The target is a YopX protein domain-containing protein, with this sequence: MREILFKAKQTNNAQWVEGYFFKDGESNCYIQQGDTGLYYLVNPVTVCEFTGFYDTSVRRIFESDILRVWHSEKPEDFTDFLVYFCEPTGSRVAVSLNSKLEVYDLFKLTLAVRYEVVDNAYDNMEKISEVMLNA

The starting nanobody, numbered sequentially along the chain rather than by an antibody scheme, is: QVQLQESGGGLVQAGGSLRLSCAASGTTLPPLFTGWYRQAPGKQREWVAGILLKDYTSYADFVKGRFTISRDNAKNTVFLQMNSLKPEDTAVYYCNRWDPGLLGGVAPWGKGTQVTVSS

This is the structural model for those sequences.
Amino acid sequence: MREILFKAKQTNNAQWVEGYFFKDGESNCYIQQGDTGLYYLVNPVTVCEFTGFYDTSVRRIFESDILRVWHSEKPEDFTDFLVYFCEPTGSRVAVSLNSKLEVYDLFKLTLAVRYEVVDNAYDNMEKISEVMLNA
Amino acid sequence: QVQLQESGGGLVQAGGSLRLSCAASGTTLPPLFTGWYRQAPGKQREWVAGILLKDYTSYADFVKGRFTISRDNAKNTVFLQMNSLKPEDTAVYYCNRWDPGLLGGVAPWGKGTQVTVSS
Repeated sequence: MREILFKAKQTNNAQWVEGYFFKDGESNCYIQQGDTGLYYLVNPVTVCEFTGFYDTSVRRIFESDILRVWHSEKPEDFTDFLVYFCEPTGSRVAVSLNSKLEVYDLFKLTLAVRYEVVDNAYDNMEKISEVMLNA
Repeated sequence: QVQLQESGGGLVQAGGSLRLSCAASGTTLPPLFTGWYRQAPGKQREWVAGILLKDYTSYADFVKGRFTISRDNAKNTVFLQMNSLKPEDTAVYYCNRWDPGLLGGVAPWGKGTQVTVSS
């Protein structure tokens, strides 16, 4: 059964935490880790929803993750994609981080032999800015 | 076709402030990414600040604490508030925009807006 999960950066140390997201009555945002029951105050602009897909190393793929998809056995023969939700359609999509800026349904990328989460846009906006500079 | 118009530049003394605007036309969708860049004479264009998705912001180290990027989606405009300006901030400032909607593309660079900081 697919879990409804999120990750976000903690306000006190900027480290990622995964779990169940909720708001209190004071507009604070939290992630509750599973078995511990511990609540972490998080920065709401960094809240990333679990896509329901796993990479080939069995890591969860979240919104705003950068997903590396290999085209062959060569370690340098890959394309990086920014994963995001297309809010109007509810689609889970990915856009190539190269001059082509091609958009794919995330499911199509999960048909590849090897794909792995390698970064998150909220940790590396410079990667996004470099693509935009050269696009 | 998305078009960008930078404005708000000018001449200011060191320690002063300016607020730049990046107005977009030809779209009603919020951008995936908006960035501010600058180019001094004889130098390559360099990233200054960016705003992504849910108003997540990030800044180049040389402007951290002095500049603030923000946006007004109703006006389809992104701002760069520049405080504590230094002579080394003198450059033409450009914005760009990545729109994942209808075209999934990047707006052409605008003409930029000149910022000159005198000592």

All structures here, and all judgments of whether a change helps, harms or preserves binding, are computed rather than measured.

The first mutant carries G50->I in the binder's CDR2. Taken on its own, this substitution is predicted to disfavor binding. Glycine only grazes target M125, whereas isoleucine packs against target M125, I128 and S129. Other contacts rearrange: binder F33 trades target S129 for L82, binder N96 stops packing against target M132, and binder P100 leaves target Y84. The added bulk may disturb how the binder sits against this helical stretch. The starting design remains the template.

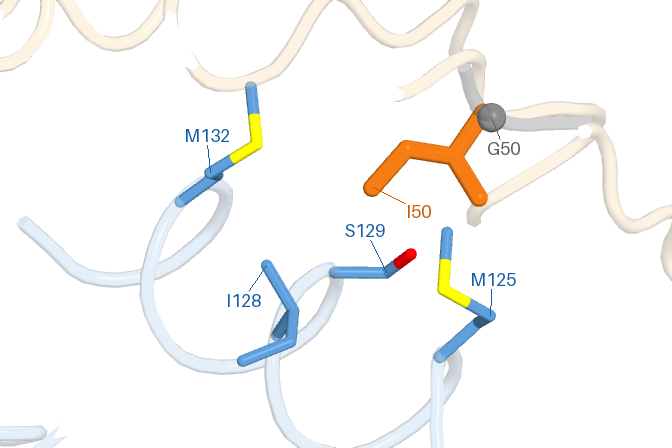
G50->I, with the old side chain in gray, the new one in orange, and target M125, I128, S129 and M132 in blue. Here and below, any dashes link polar atoms that lie close in one sampled model; the discussion ignores those that don't recur across predictions.

The S58->H mutant, also in CDR2, binds about as well as the template when modelled with the target. Histidine keeps serine's contact with target M125 and adds a hydrogen bond to target E126. That bond may bring little because both polar groups must give up interactions with water to form it. The substitution is not kept.

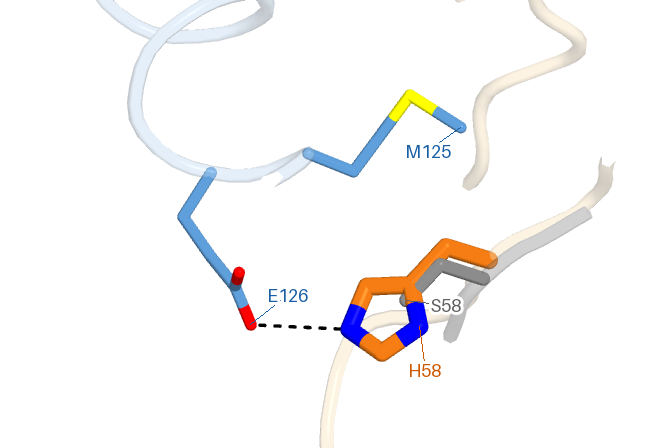
S58->H beside target M125 and E126.

For the CDR2 pair L52->F and K54->N, the predicted change in binding is negligible. Phenylalanine retains leucine's contacts with target A121, Y122 and M125 and also reaches S64 and L82. Asparagine rests against target V45, giving up lysine's salt bridge to target E63 and hydrogen bond to the target V47 backbone. Binder N96 also stops packing against target M132. Gains and losses may cancel, and the template is unchanged.

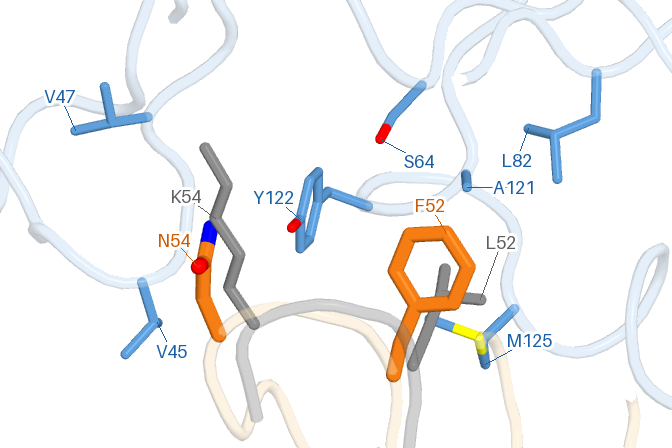
L52->F and K54->N among target V45, V47, S64, L82, A121, Y122 and M125.

G50->D with L53->F, both in CDR2, gives a far worse predicted binder. In the template, G50 lies lightly against target M125, and L53 against target S64 and Y122. The mutant cannot be placed reliably on the target, so its contacts offer no explanation. A charge forced against methionine could be costly, as could a larger ring at position 53, but their effects cannot be separated. Both are dropped.

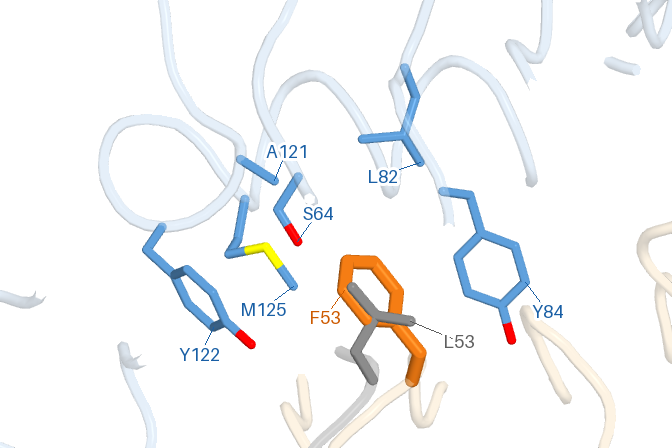
L53->F with target S64, L82, Y84, A121, Y122 and M125.

The computed effect of K54->M in CDR2 and P100->E in CDR3, judged against the template, is a reduction in binding. Methionine cannot reproduce lysine's bonds to target E63 and the V47 backbone, and finds no stable partner. Glutamate exchanges proline's packing against target Y84 for a hydrogen bond to the target E87 backbone. That new bond apparently does not repay what is lost, and neither substitution is kept.

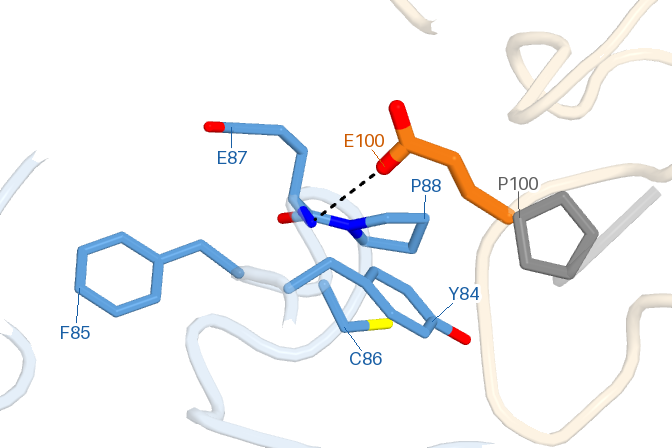
P100->E near target Y84, F85, C86, E87 and P88.

Pairing F33->Y in CDR1 with D55->Y in CDR2 is predicted to be unfavorable. Binder F33 sits among target M125, I128, S129 and M132; tyrosine keeps only M132, adding a hydrogen bond to its backbone. Binder position 55 goes from brushing target V45 to packing against target Y84, while binder P100 loses that tyrosine and binder K54 loses its salt bridge. A hydroxyl may suit the largely nonpolar site poorly, though either substitution could be responsible. The template stands.

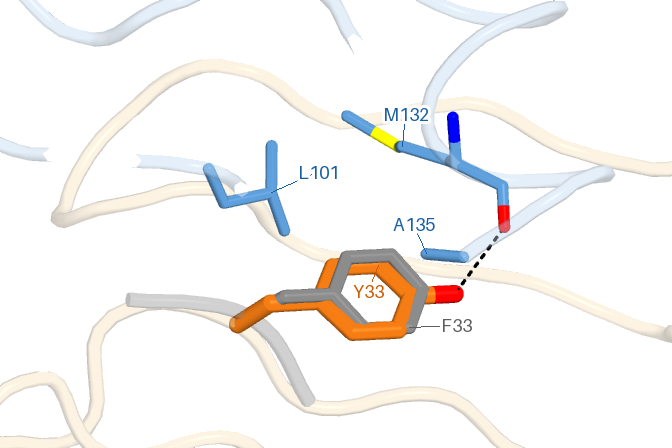
F33->Y, with the old binder laid onto the new pose, near target L101, M132 and A135.

By itself, F33->V appears in the model to disfavor binding. Valine still touches target I128 and M132 but no longer reaches M125 or S129. Binder Y56 also loses target M125, and a new hydrogen bond from framework W47 to target S129 does not compensate. This single substitution suggests that the broad phenyl ring covers the helical surface in a way a short, branched side chain cannot. F33 stays.

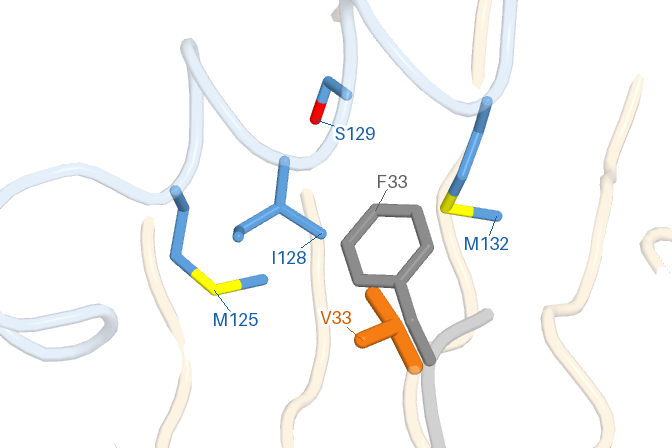
F33->V against target M125, I128, S129 and M132.

Modelled with the target, the CDR2 mutant carrying L52->G and T57->L is a far weaker binder. In the template, L52 packs against target A121, Y122 and M125, while T57 only skims M125. No dependable arrangement emerges for the mutant. Glycine would remove hydrophobic packing and loosen the loop, a plausible cause, although leucine at 57 may contribute. Neither is carried forward.

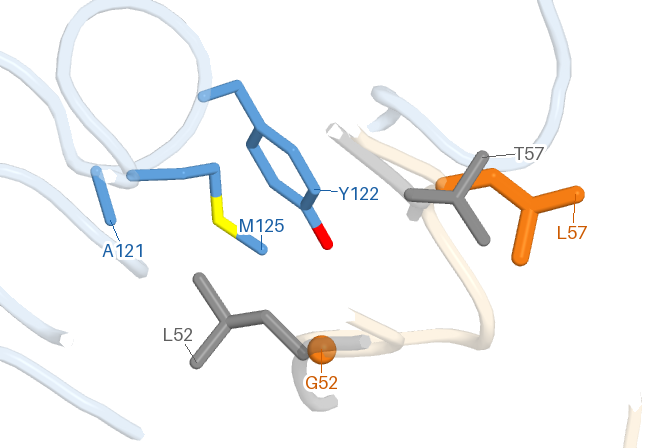
L52->G and T57->L with target A121, Y122 and M125.

With K54->S in CDR2 and V106->I in CDR3, predicted binding increases. Serine gives up lysine's links to target E63 and V47 and nestles against target V45 and Y122, hydrogen bonding to the V45 backbone and to Y122. Isoleucine keeps valine's contact with target M132 and extends to target L101, and binder W98 gains target V131. Both the short polar side chain and the larger hydrophobic one look well matched, so neither takes sole credit. This mutant becomes the template.

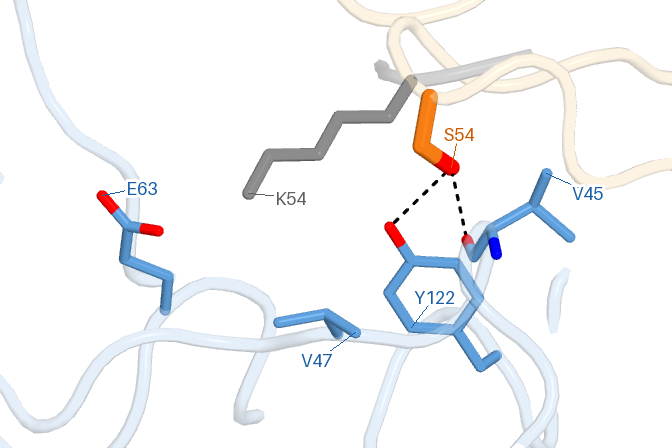
K54->S among target V45, V47, E63 and Y122.

S58->V in CDR2 with I106->E in CDR3 makes a worse binder by prediction. Glutamate holds no steady contact where isoleucine lay against target L101 and M132, and valine meets target S129 where serine met M125. The whole binder shifts: its F33 leaves target M125, I128 and S129 for L133, while its L29 and L32 pick up target P88 and M132, respectively. A charge facing a hydrophobic patch is a likely cause, though it is not isolated. Both substitutions are discarded.

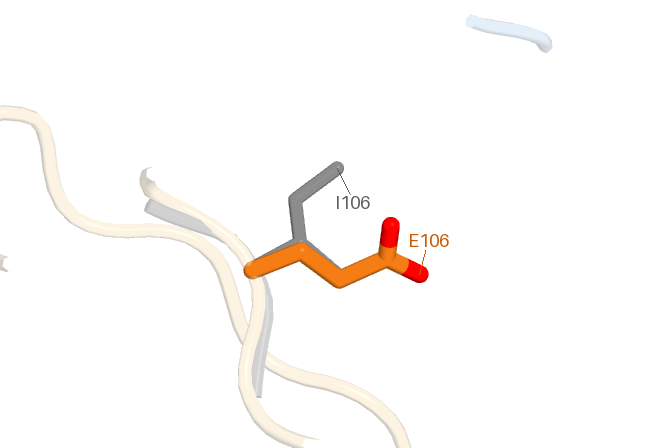
I106->E, with the old binder laid onto the new pose and no target residue near enough to draw.

Relative to the template, the expected effect of L52->F and S58->G in CDR2 is an improvement in binding. Phenylalanine keeps target A121, Y122 and M125 and adds I128, while glycine largely withdraws from target M125. Some packing is lost, between binder F33 and target S129, binder S54 and target Y122, and binder W98 and target V131. The ring may fill its site better, but L52->F was neutral alongside K54->N, so the gain may depend on glycine or on the surrounding sequence. Both substitutions enter the template.

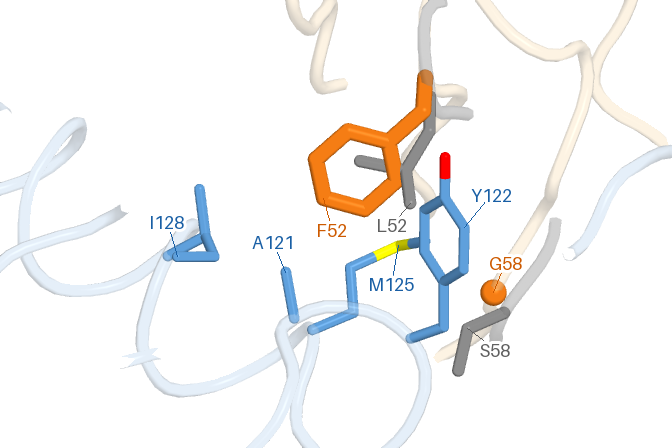
L52->F and S58->G beside target A121, Y122, M125 and I128.

Taken alone, L32->Y in CDR1 is predicted to favor binding. Leucine in the current template packs against target Y84; tyrosine lies against both L82 and Y84 and hydrogen bonds to target S64. A ring tipped with a hydroxyl seems to suit this nonpolar patch with a polar edge. The gain comes despite binder Y37 and Y56 losing their hydrogen bonds to the target backbone at S129 and Y122, respectively. Y32 joins the template.

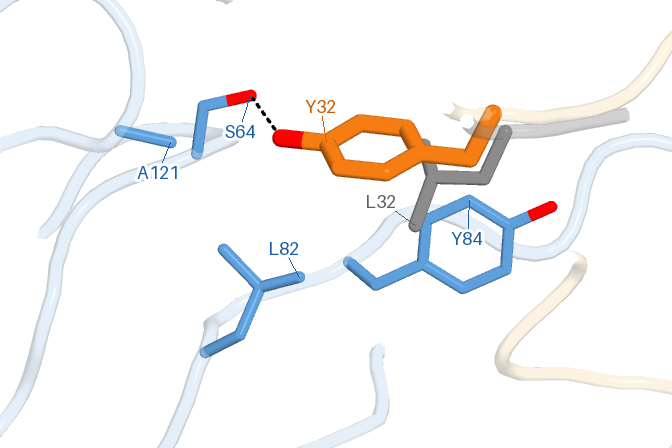
L32->Y with target S64, L82, Y84 and A121.

The mutant combining G58->Y in CDR2 and G101->R in CDR3 is, as modelled, a far weaker binder. Both glycines make only glancing contact, whereas tyrosine packs against target M125 and E126, and arginine against target Y84 and C86. These added contacts do not explain the result. The loops may need glycine's flexibility or a smaller side chain, or partly burying arginine's charge may be costly. The template keeps both glycines.

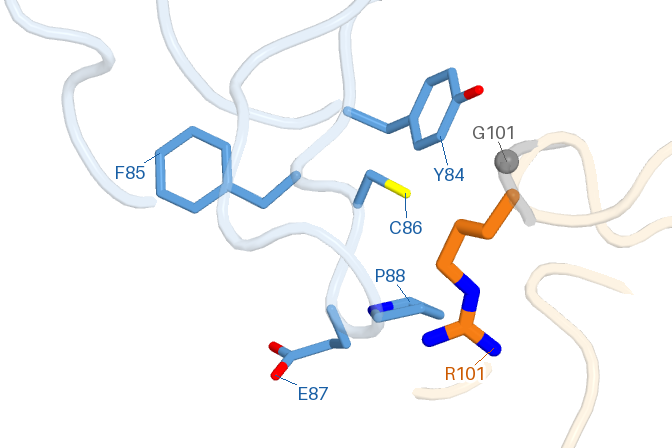
G101->R near target Y84, F85, C86, E87 and P88.

For the CDR1 reversion Y32->L together with P100->L in CDR3, computed binding decreases. Leucine at 32 loses the hydrogen bond to target S64 and the packing against Y84, and scarcely reaches L82. Leucine at 100 keeps target Y84 but not V95. Binder W98 swaps target L82 for V131, and binder Y56 regains its bond to the target Y122 backbone. The loss is consistent with undoing the earlier benefit of tyrosine, and the template is retained.

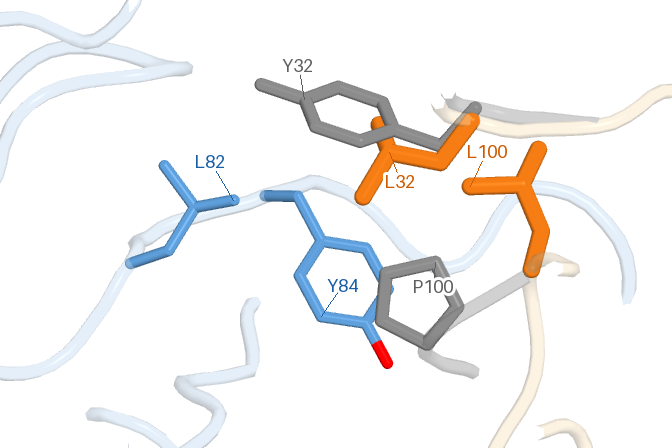
P100->L and Y32->L, with the old binder laid onto the new pose, beside target L82 and Y84.

P100->L alone brings essentially no change in predicted binding. Leucine again holds target Y84 and lets go of V95, and binder W98 again moves from target L82 to V131. Binder Y32 loses target Y84, while framework Y37 gains a hydrogen bond to target S129. Position 100 thus seems to accept another nonpolar side chain, which points to Y32->L as the main liability in the previous mutant. Proline stays.

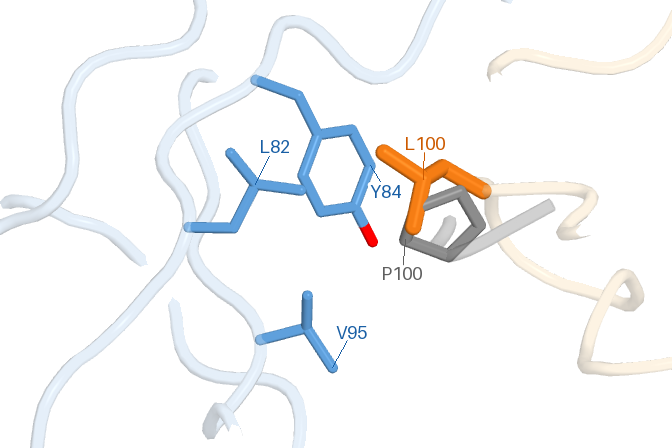
P100->L with target L82, Y84 and V95.

Judged against the template, the modelled effect of D55->G in CDR2 with P100->L is neutral. Binder position 55 only brushes target V45, whether aspartate or glycine. Leucine here preserves proline's contacts with target Y84 and V95, and binder W98 once more exchanges target L82 for V131. The aspartate side chain apparently contributes little. Neither substitution is adopted.

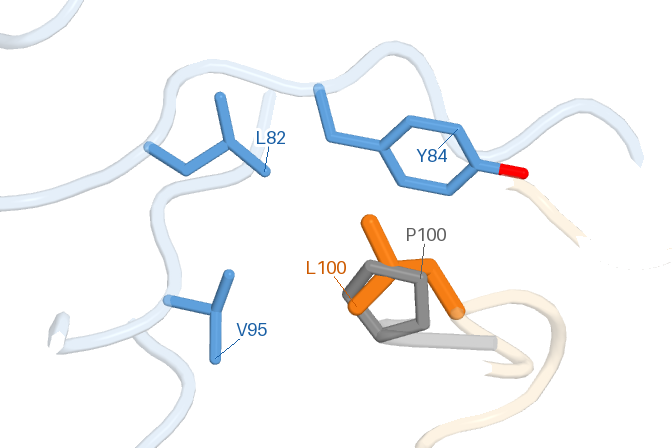
P100->L in the mutant that also carries D55->G, near target L82, Y84 and V95.

The prediction for F33->L in CDR1 with S54->D in CDR2 is unfavorable. Leucine touches target M125, I128 and M132 as phenylalanine does, though with a smaller surface. Aspartate stays against target V45 but, lacking serine's hydroxyl donor, loses the hydrogen bonds to that residue's backbone and to target Y122. Binder Y37 and Y56 recover their bonds to the target backbone, while Y56 loses target M125. Either thinner packing or the loss of serine's bonds could account for the drop, and the template is unchanged.

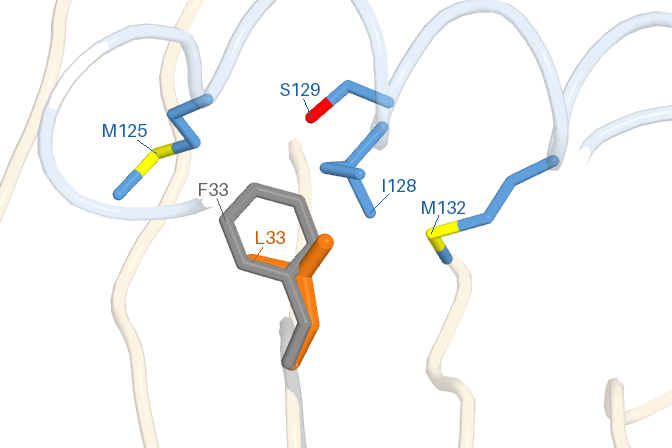
F33->L against target M125, I128, S129 and M132.

Taken together, T57->V in CDR2 and G101->S in CDR3 appear binding-neutral in the model. Before and after, binder position 57 only skims target M125, and position 101 only skims target Y84 and C86. Modest changes seem tolerated at these margins, and glycine is apparently not essential at 101. Neither substitution is kept.

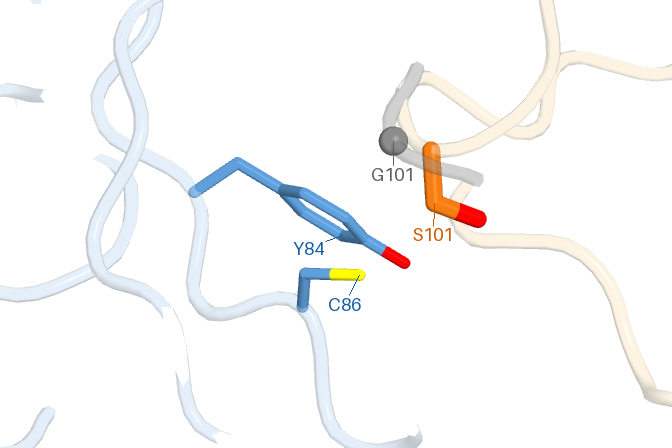
G101->S beside target Y84 and C86.

The best design overall carries L32->Y, L52->F, K54->S, S58->G and V106->I, and is predicted, with a confidently modelled interface, to bind far better than the starting nanobody.

Its sequence is: QVQLQESGGGLVQAGGSLRLSCAASGTTLPPYFTGWYRQAPGKQREWVAGIFLSDYTGYADFVKGRFTISRDNAKNTVFLQMNSLKPEDTAVYYCNRWDPGLLGGIAPWGKGTQVTVSS

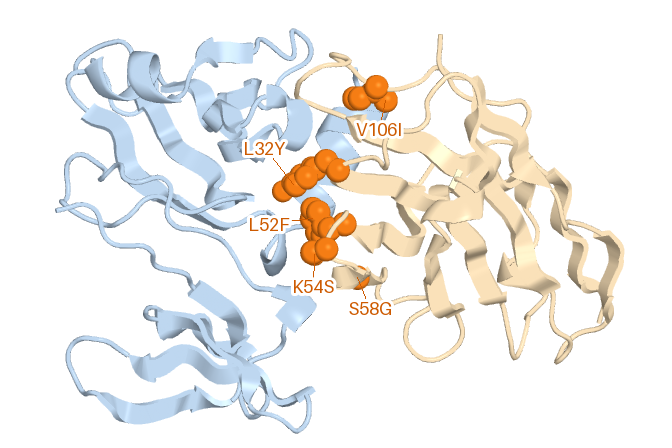
The whole final complex, with the target in pale blue, the binder in pale orange, and side chains that differ from the start as orange spheres.

The predictions favor a binder that covers the target's helical surface, from A121 to L133, with large hydrophobic and aromatic side chains. Binder F33 lies across target M125, I128 and M132, and every mutant that replaces it fares worse, although only valine is tested alone. Binder F52 and Y56 cover target Y122 and M125, while framework Y37, R45, W47 and W109 extend the interface over target E126, S129 and L133. In CDR3, W98 bridges the helical surface and target L82, V95, L97 and L101, with N96 on target M132 and a hydrophobic I106 between target L101 and M132.

Around that core, the favored design places hydroxyls where they can hydrogen bond while their residues also pack: tyrosine at binder position 32, facing target S64, L82 and Y84, and serine at 54, facing target V45 and Y122. The original salt bridge to target E63 appears dispensable. Binder position 100 accepts proline or leucine against target Y84, and positions 55, 57 and 101 tolerate the small replacements tried.

The predictions argue against adding bulk at binder position 50 or shrinking F33. With less certainty, because the evidence comes from paired substitutions, they also discourage removing the side chain at 52, placing valine or tyrosine at 58, and introducing aspartate at 50 or 54, glutamate at 100 or 106, or arginine at 101. Extra contacts alone are a poor guide to predicted binding, and the favored changes are those that leave the hydrophobic core seated.